Researcher: The target is the gamma-glutamylcyclotransferase AIG2-like domain-containing protein from Imperialibacter.

Target sequence: MKKSDLIFVYGTLMSGFEGPCAVFLRKNASLLGEASCSGYLYRVSWYPGLVLSPEALAFGELYKIKESSEVTFWATLDEYEGVDPMLLVGDEYIRQQIDVRMDSKMLTAWTYLFTGPKKGKPIAGGRFYPDKSAL

Starting minibinder: NNKEFSYEEYERMMREIEYLKRKLEEILRLMERYGFDNAELLMMYARVMRRYRKAWRELAEYLYYALNF

Predicted structure:
């Protein structure tokens, strides 16, 4: 599998969030736009987790990682998500390449997939903070 | 209906969360002083935030099982 320079984020790393790691992401990657993938967003606690499924859509943002930042980019985000940078697995998330749709194109991007217990119902509409869609 | 709920267990989990929150606030104050692009501070923030999320997840799981029977 070819390694993508794209990342799909759907939670606290999105542009609407002001945490240090979200700001870091925006400084070290370029926002390409809104994207979606086939999956459910679960509310793990105050933060979400993505689980792949053909039955639903999850929405987020697609970024292109700056080549000069690639090593530092992954080191920081893998620490934030608790993922081992060599094995790409952790106790809550794994880092994996998935298919995402942006505009009418299918693209391959890295994302963090939730591997913990799936509790309760998925987030309706497949969007986590801030859903600015029309009411 | 709290027969499986333990206040002592809840308090222990809340103390861990509060401790981690205070550490995050301290790191943020240092980042305000030394810059949000300081690599060491950002890595410290990432580590503590991961522990903070996990502590909240553990509390959520505890409450789910203690209150859902």
């Amino acid at each position: 599998m070819k390694k993508s320079d794209l990342i799909f984020v759907y939670g606290t790393l999105m542009s609407g969030f002001e945490g240090p790691c979200a700001v870091f992401l925006r400084k070290n990657a370029s926002l390409l736009g809104e994207a979606s993938c086939s999956g459910y967003l679960y509310r793990v606690s105050w933060y979400p987790g993505l689980v792949l499924s053909p039955e639903a859509l999850a929405f987020g943002e697609l970024y292109k990682i700056k080549e000069s930042s690639e090593v530092t980019f992954w080191a920081t985000l893998d620490e934030y998500e608790g993922v081992d940078p060599m094995l790409l697995v952790g106790d809550e998330y794994i880092r994996q390449q998935i298919d995402v749709r942006m505009d009418s194109k299918m693209l391959t991007a890295w994302t963090y997939l939730f591997t913990g217990p799936k509790k309760g119902k998925p987030i309706a509409g497949g969007r986590f903070y801030p859903d600015k869609s029309a009411l | 209906n709290n027969k499986e709920f333990s206040y002592e267990e809840y308090e222990r989990m809340m103390r861990e969360i509060e401790y981690l929150k205070r550490k995050l606030e301290e790191i943020l104050r240092l980042m305000e002083r030394y810059g949000f692009d300081n690599a060491e501070l950002l890595m410290m923030y990432a580590r503590v935030m991961r522990r903070y999320r996990k502590a909240w997840r553990e509390l959520a799981e505890y409450l789910y099982y203690a209150l859902n029977f």

All structures and outcomes here come from computation, with nothing measured by experiment. What does L42V/M43I do in the binder's second helix?

Modeller: It ranks lower than the starting design, which remains the parent. Binder L42 lies against target P20, C21, F24 and T76, while valine keeps only F24. Binder M43 covers target A75, T76 and E79, while isoleucine keeps only T76. These beta-branched side chains probably lack the reach, though their effects cannot be separated.

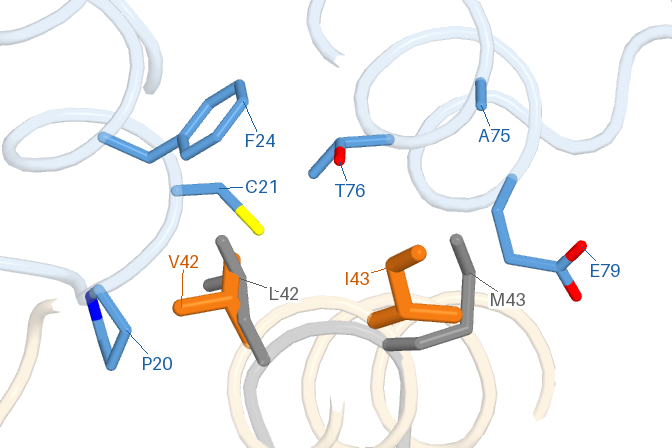
L42V/M43I, with old side chains in gray, new ones in orange, and target P20, C21, F24, A75, T76 and E79 in blue. Only one of the repeated predictions is pictured each time, with dashes for its possible hydrogen bonds; a bond that most other predictions lack is treated as absent in the text.

Researcher: What about M43R/Y64F, in the same helix?

Modeller: This mutant also ranks lower. Arginine keeps methionine's contacts with target A75 and T76 and turns the packing against E79 into a salt bridge. Binder residue 64 only grazes target K119 with either ring. A new charge pair evidently does not guarantee a gain.

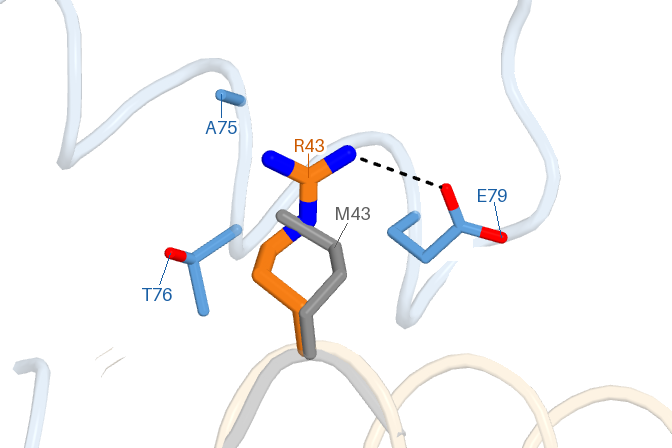
M43R beside target A75, T76 and E79.

Researcher: And L28A, in the first helix?

Modeller: It ranks below the parent. Leucine rests on target P20, which alanine hardly reaches. Elsewhere, binder F36 gains target V23 and binder R57 pairs with target D91, but binder R53 loses its hydrogen bond to the backbone of target Y80. Uncovering the nonpolar proline ring is a plausible cost.

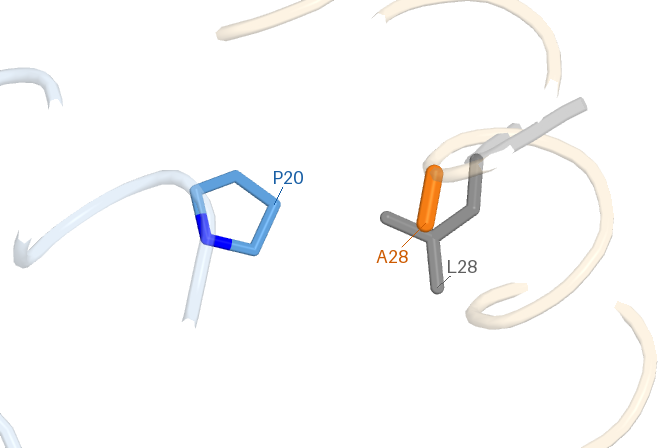
L28A beside target P20.

Researcher: What does Y64F do alone?

Modeller: The ranking is about level, so the parent stays. Tyrosine's marginal contact with target K119 gives way to no steady contact. This suggests that M43R caused the drop in the earlier pair, perhaps because that patch suits a nonpolar chain better.

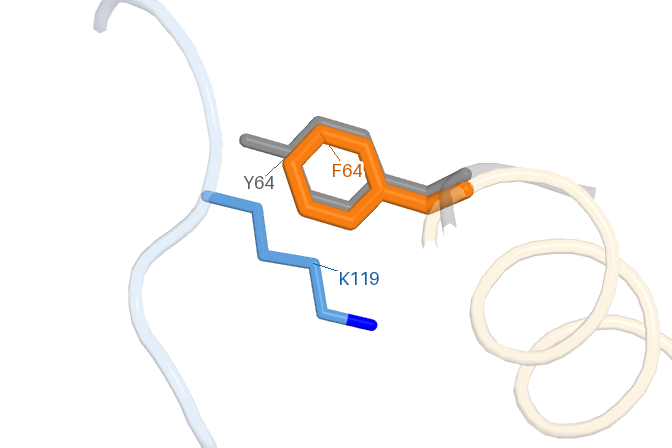
Y64F with target K119.

Researcher: How does A46F/R57F fare in the second helix?

Modeller: It ranks far lower. Binder A46 sits against target E79 and Y80, whereas phenylalanine meets C21, F24, T76 and Y80, and binder L42 loses target P20. Binder F57 keeps target V44 and E92 and adds P117, but forfeits arginine's salt bridge to E92. Crowding at 46, the lost charge at 57, or both could be responsible.

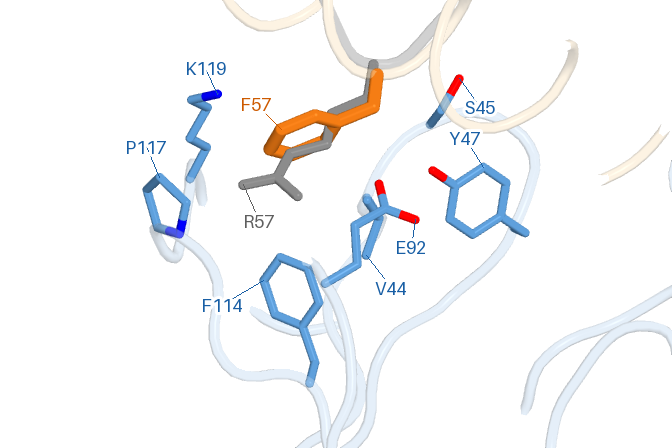
R57F among target residues including V44, E92 and P117.

Researcher: What about R53Y, midway along that helix?

Modeller: That ranks far below the parent too. Binder R53 lies against target W46, Y47 and Y80, hydrogen bonds to the Y80 backbone and forms a salt bridge with E81, while its own backbone bonds to Y47. The tyrosine mutant cannot be placed reliably on the target, so which contacts survive is unknown.

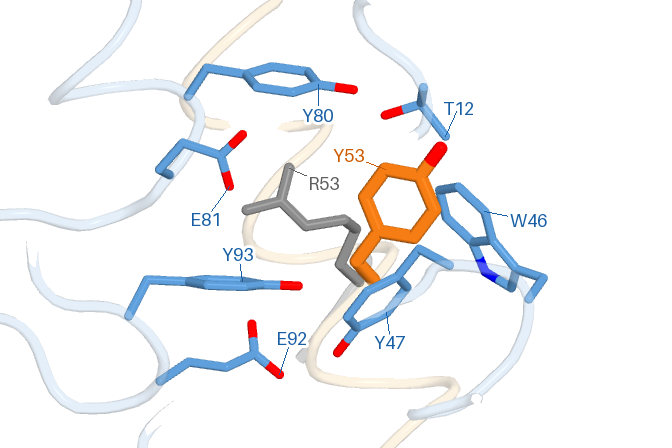
R53Y laid onto the parent's pose, with target W46, Y47, Y80 and E81.

Researcher: And A46S?

Modeller: Serine ranks lower. It touches target E79 and Y80 just as alanine does, so the contacts don't explain the drop. Possibly its hydroxyl is partly buried without a partner to make up for lost water.

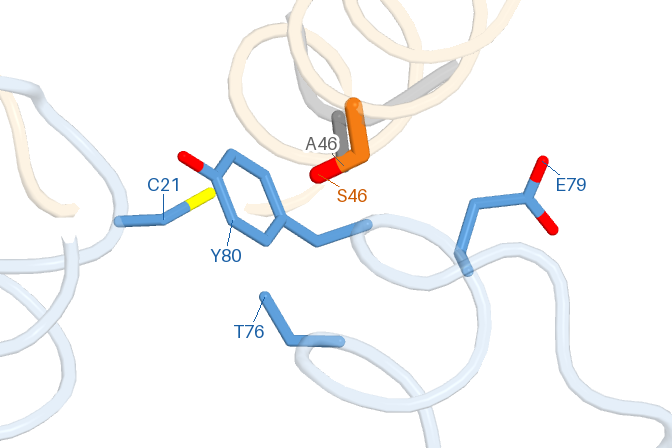
A46S with target C21, T76, E79 and Y80.

Researcher: What happens with K54R, also in the second helix?

Modeller: It ranks higher and becomes the parent. Both lysine and arginine form a salt bridge with target D91. The contacts alone show no reason for the gain, although arginine's broad guanidinium group may meet the carboxylate with better geometry.

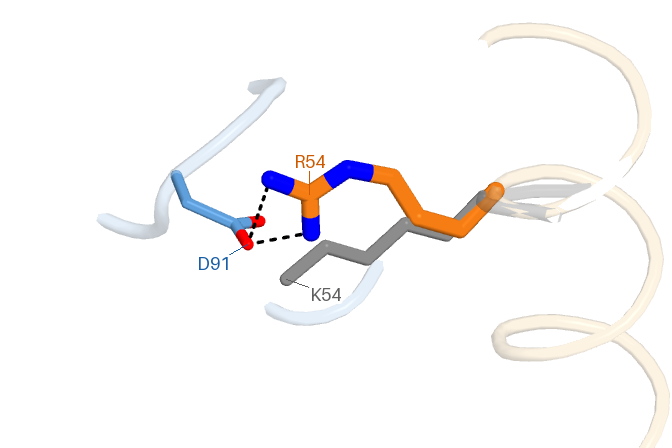
K54R beside target D91.

Researcher: And A60D, farther along?

Modeller: This mutant ranks higher and is carried forward, with K54R retained. Alanine only brushes target V44 and S45, whereas aspartate sits against S45 and hydrogen bonds to it. The likely benefit is a polar partner for that loop serine.

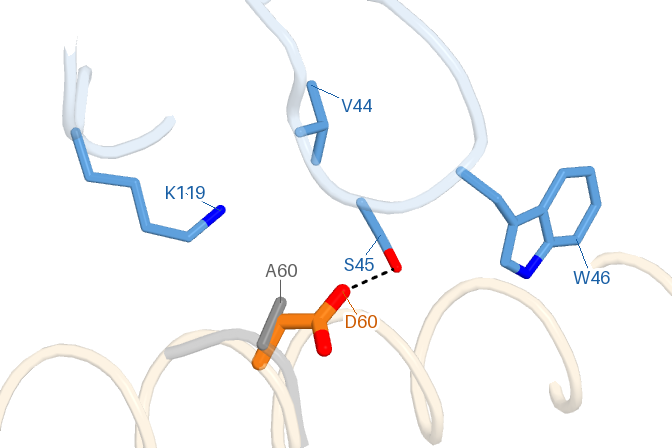
A60D with target V44, S45, W46 and K119.

Researcher: How does Y52W compare, in the middle of that helix?

Modeller: It ranks about the same and is not kept. Tryptophan preserves tyrosine's contact with target W46 and also reaches L135. Either aromatic ring seems adequate here.

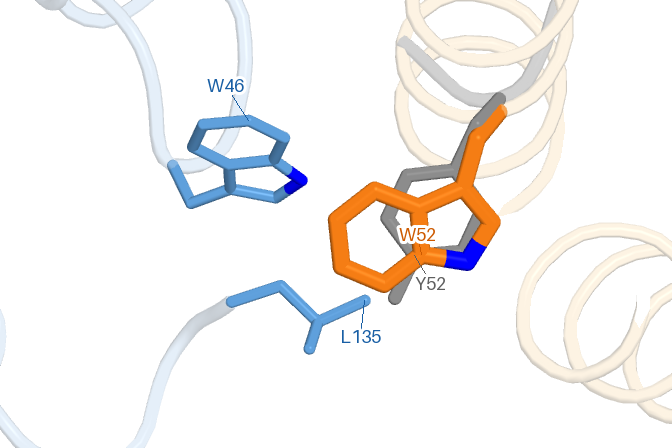
Y52W with target W46 and L135.

Researcher: What does R53F do?

Modeller: It roughly ties with the parent, so arginine stays. Phenylalanine retains the packing against target W46, Y47 and Y80 and the backbone bond to Y47. The bond to Y80 and salt bridges to E81 and E92 disappear, as do binder R50's polar links to target E79. Packing may therefore matter more than charge at 53. Why tyrosine fares so differently is unclear: it carries an extra hydroxyl, but it also has a different parent.

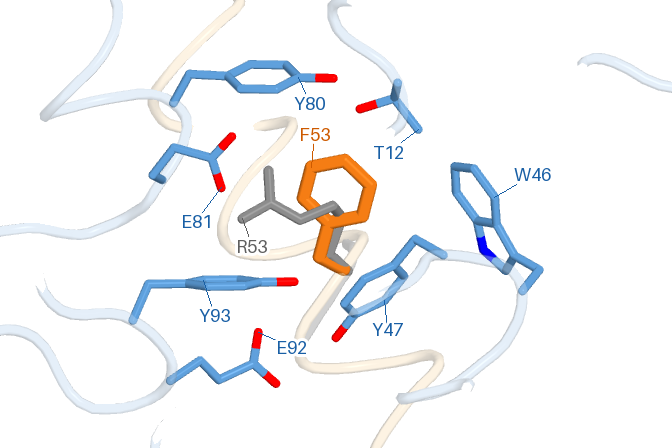
R53F among target residues including W46, Y47, Y80, E81 and E92.

Researcher: And F36L, in the loop between the binder's helices?

Modeller: The ranking hardly moves, and the parent stands. Phenylalanine rests on target P20, while leucine only skims P20 and V23. Close packing from this loop position appears dispensable.

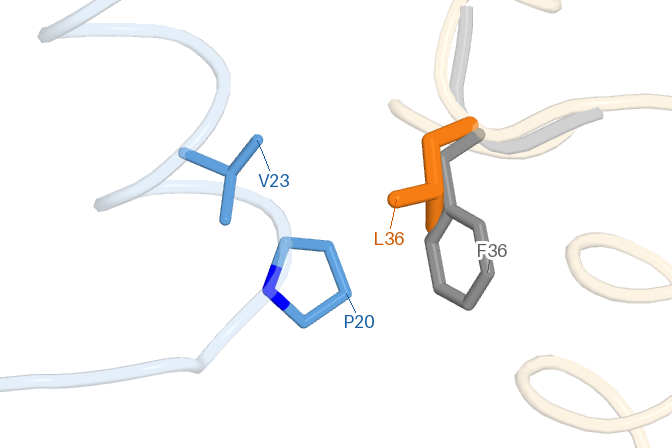
F36L with target P20 and V23.

Researcher: What about M49I/W56M, in the second helix?

Modeller: The pair ranks far lower. Binder M49 spans target W46 and Y80, while isoleucine touches Y80 and L135. Binder M56 still meets target W46, but without tryptophan's broad ring, and binder R53 stops packing against target Y80. A poorer fit around these target aromatics is plausible, though neither replacement can be singled out.

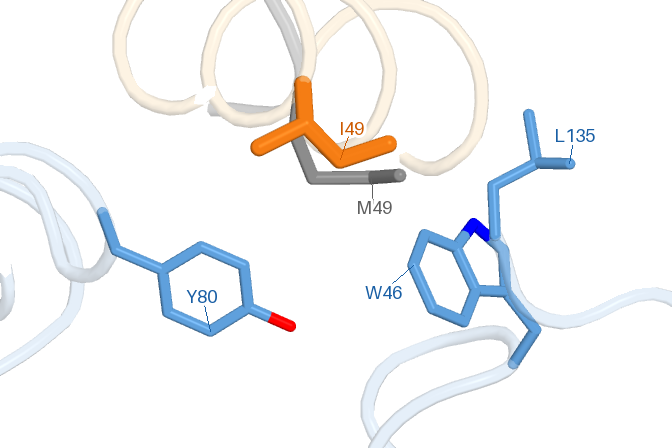
M49I with target W46, Y80 and L135.

Researcher: And K21A/R47S, with one replacement in each helix?

Modeller: It ranks level with the parent and is set aside. Binder K21 scarcely reaches target L135, and alanine has no stable contact. Binder S47 keeps arginine's packing against target E79 and adds a hydrogen bond, while binder R57 gains target F114. Neither long side chain seems essential in this combination.

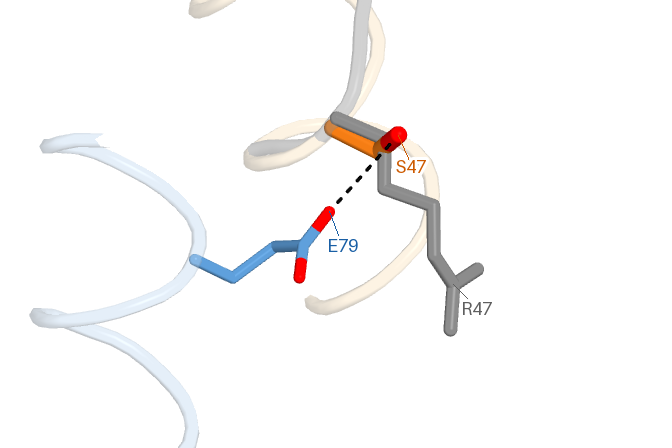
R47S beside target E79.

Researcher: How about K21L/E61F, again across both helices?

Modeller: There is no clear change in rank, so the parent is retained. Binder L21 loses lysine's faint contact with target L135. Binder E61 only grazes target P117 in this parent, while phenylalanine lies along P117, K118 and K119. Covering more of that loop brings no evident benefit.

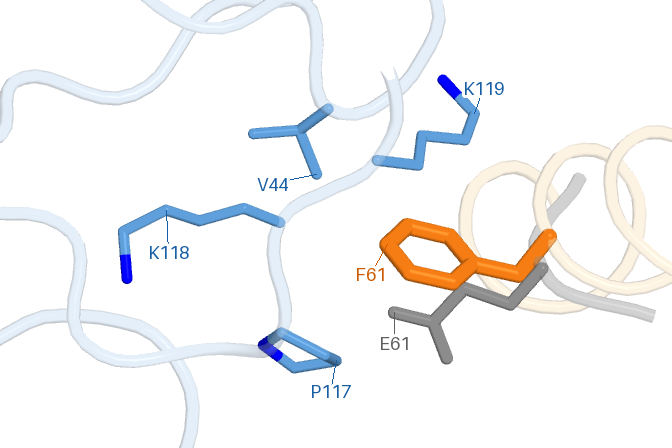
E61F with target V44, P117, K118 and K119.

Researcher: What does F36W do in the loop?

Modeller: It ranks alongside the parent, which keeps phenylalanine. Both rings rest on target P20. Together with the leucine mutant, this suggests that the position tolerates hydrophobic side chains of various sizes.

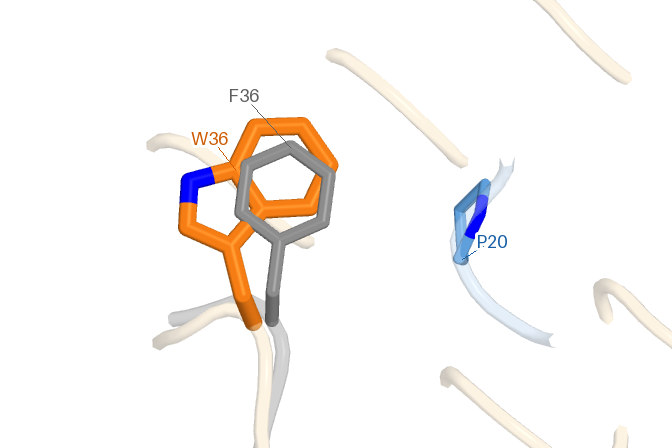
F36W beside target P20.

Researcher: And L28F/M31A, in the first helix?

Modeller: This one ranks lower. Both positions still touch target P20, binder F28 adds target G19, and binder F36 gains target V23. However, binder L42 and M43 lose target T76, and binder R53 loses its backbone bond to target Y47. Redistributing bulk around the proline may shift the second helix, though each replacement's share is unknown.

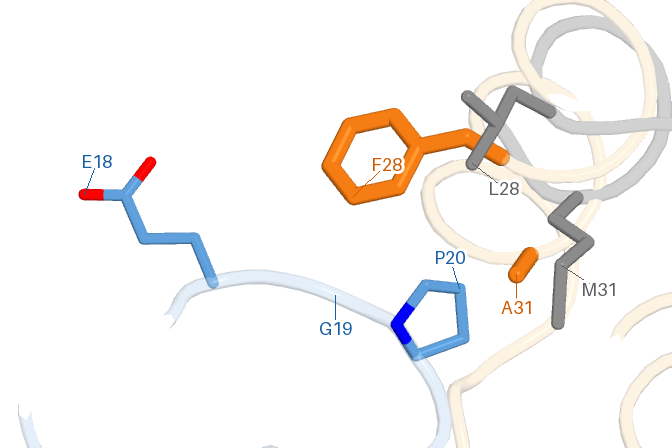
L28F/M31A with target E18, G19 and P20.

Researcher: What about D60N?

Modeller: Asparagine ranks lower, so aspartate stays. Both touch target S45 and hydrogen bond to it, leaving the difference unexplained by contacts. Since aspartate also outranks alanine, its charge may matter, perhaps through a better hydrogen bond or attraction to nearby target K119.

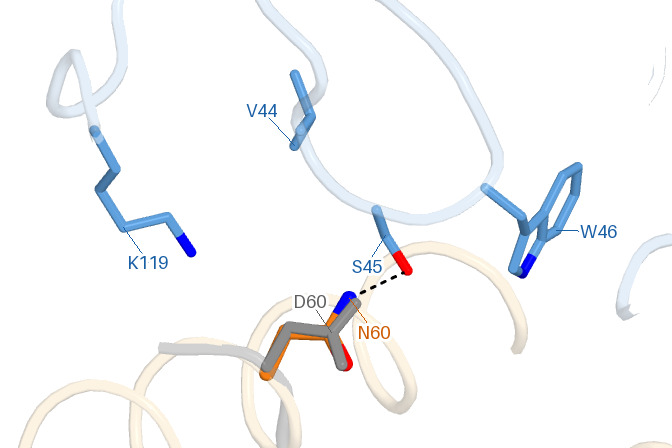
D60N with target V44, S45, W46 and K119.

Researcher: How does R50H/R57S fare in the second helix?

Modeller: It ranks higher and becomes the parent. Binder R50 has a salt bridge to target E79, bonds to its backbone and touches G82. Histidine instead lies against target Y80, E81 and G82 and hydrogen bonds to D91. At binder position 57, serine trades arginine's packing against target V44 and E92, and its E92 salt bridge, for hydrogen bonds to Y47 and E92. Binder R54 now packs and pairs with target E92, while binder M49 loses target W46. The shorter side chains may let this polar network settle better, but the credit belongs to the pair.

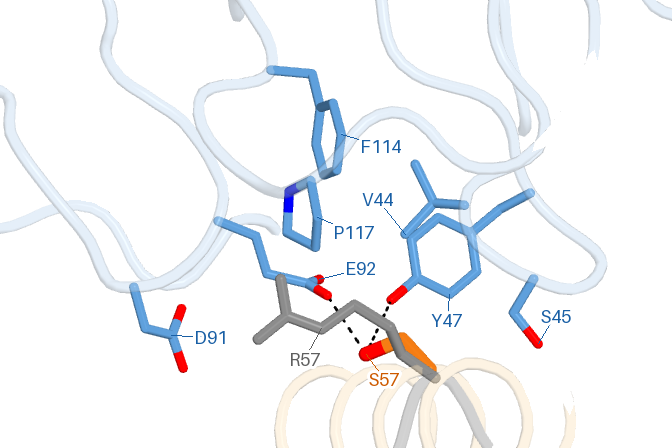
R57S among target residues including V44, Y47, D91 and E92.

Researcher: Which design is best overall?

Modeller: The one carrying R50H/K54R/S57 in place of R57 and A60D, written together as R50H/K54R/R57S/A60D. It ranks far higher than the start, and its interface is predicted with confidence.

Final sequence: NNKEFSYEEYERMMREIEYLKRKLEEILRLMERYGFDNAELLMMYARVMHRYRRAWSELDEYLYYALNF

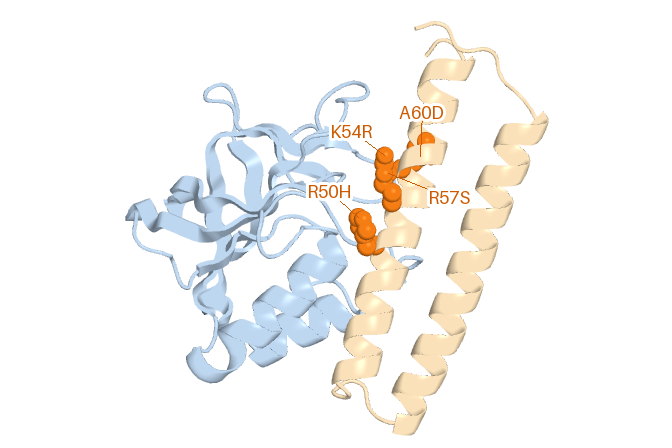
The final complex, with the target in pale blue, the binder in pale orange and the R50H/K54R/R57S/A60D side chains as orange spheres.

Researcher: What does this target want from a binder?

Modeller: The predictions favor a second helix that combines nonpolar packing with well-placed polar groups. Binder L42 and M43 supply long nonpolar chains near target F24 and T76, while binder L28, M31 and Y45 cover target P20. Binder position 46 appears best small and nonpolar. Around target W46, Y47 and Y80, they favor substantial side chains: binder M49 and W56, an aromatic at 52, and arginine or phenylalanine at 53.

The predicted gains are polar: binder H50, R54 and S57 together engage target D91, E92 and Y47, and binder D60 offers a carboxylate to target S45. Binder positions 21, 36, 47, 61 and 64 look tolerant of the replacements tried.

The predictions disfavor alanine at binder position 28, serine at 46, tyrosine at 53, asparagine at 60 and probably arginine at 43. They also argue against the pairs L42V/M43I, A46F/R57F, M49I/W56M and L28F/M31A, all of which disturb existing packing.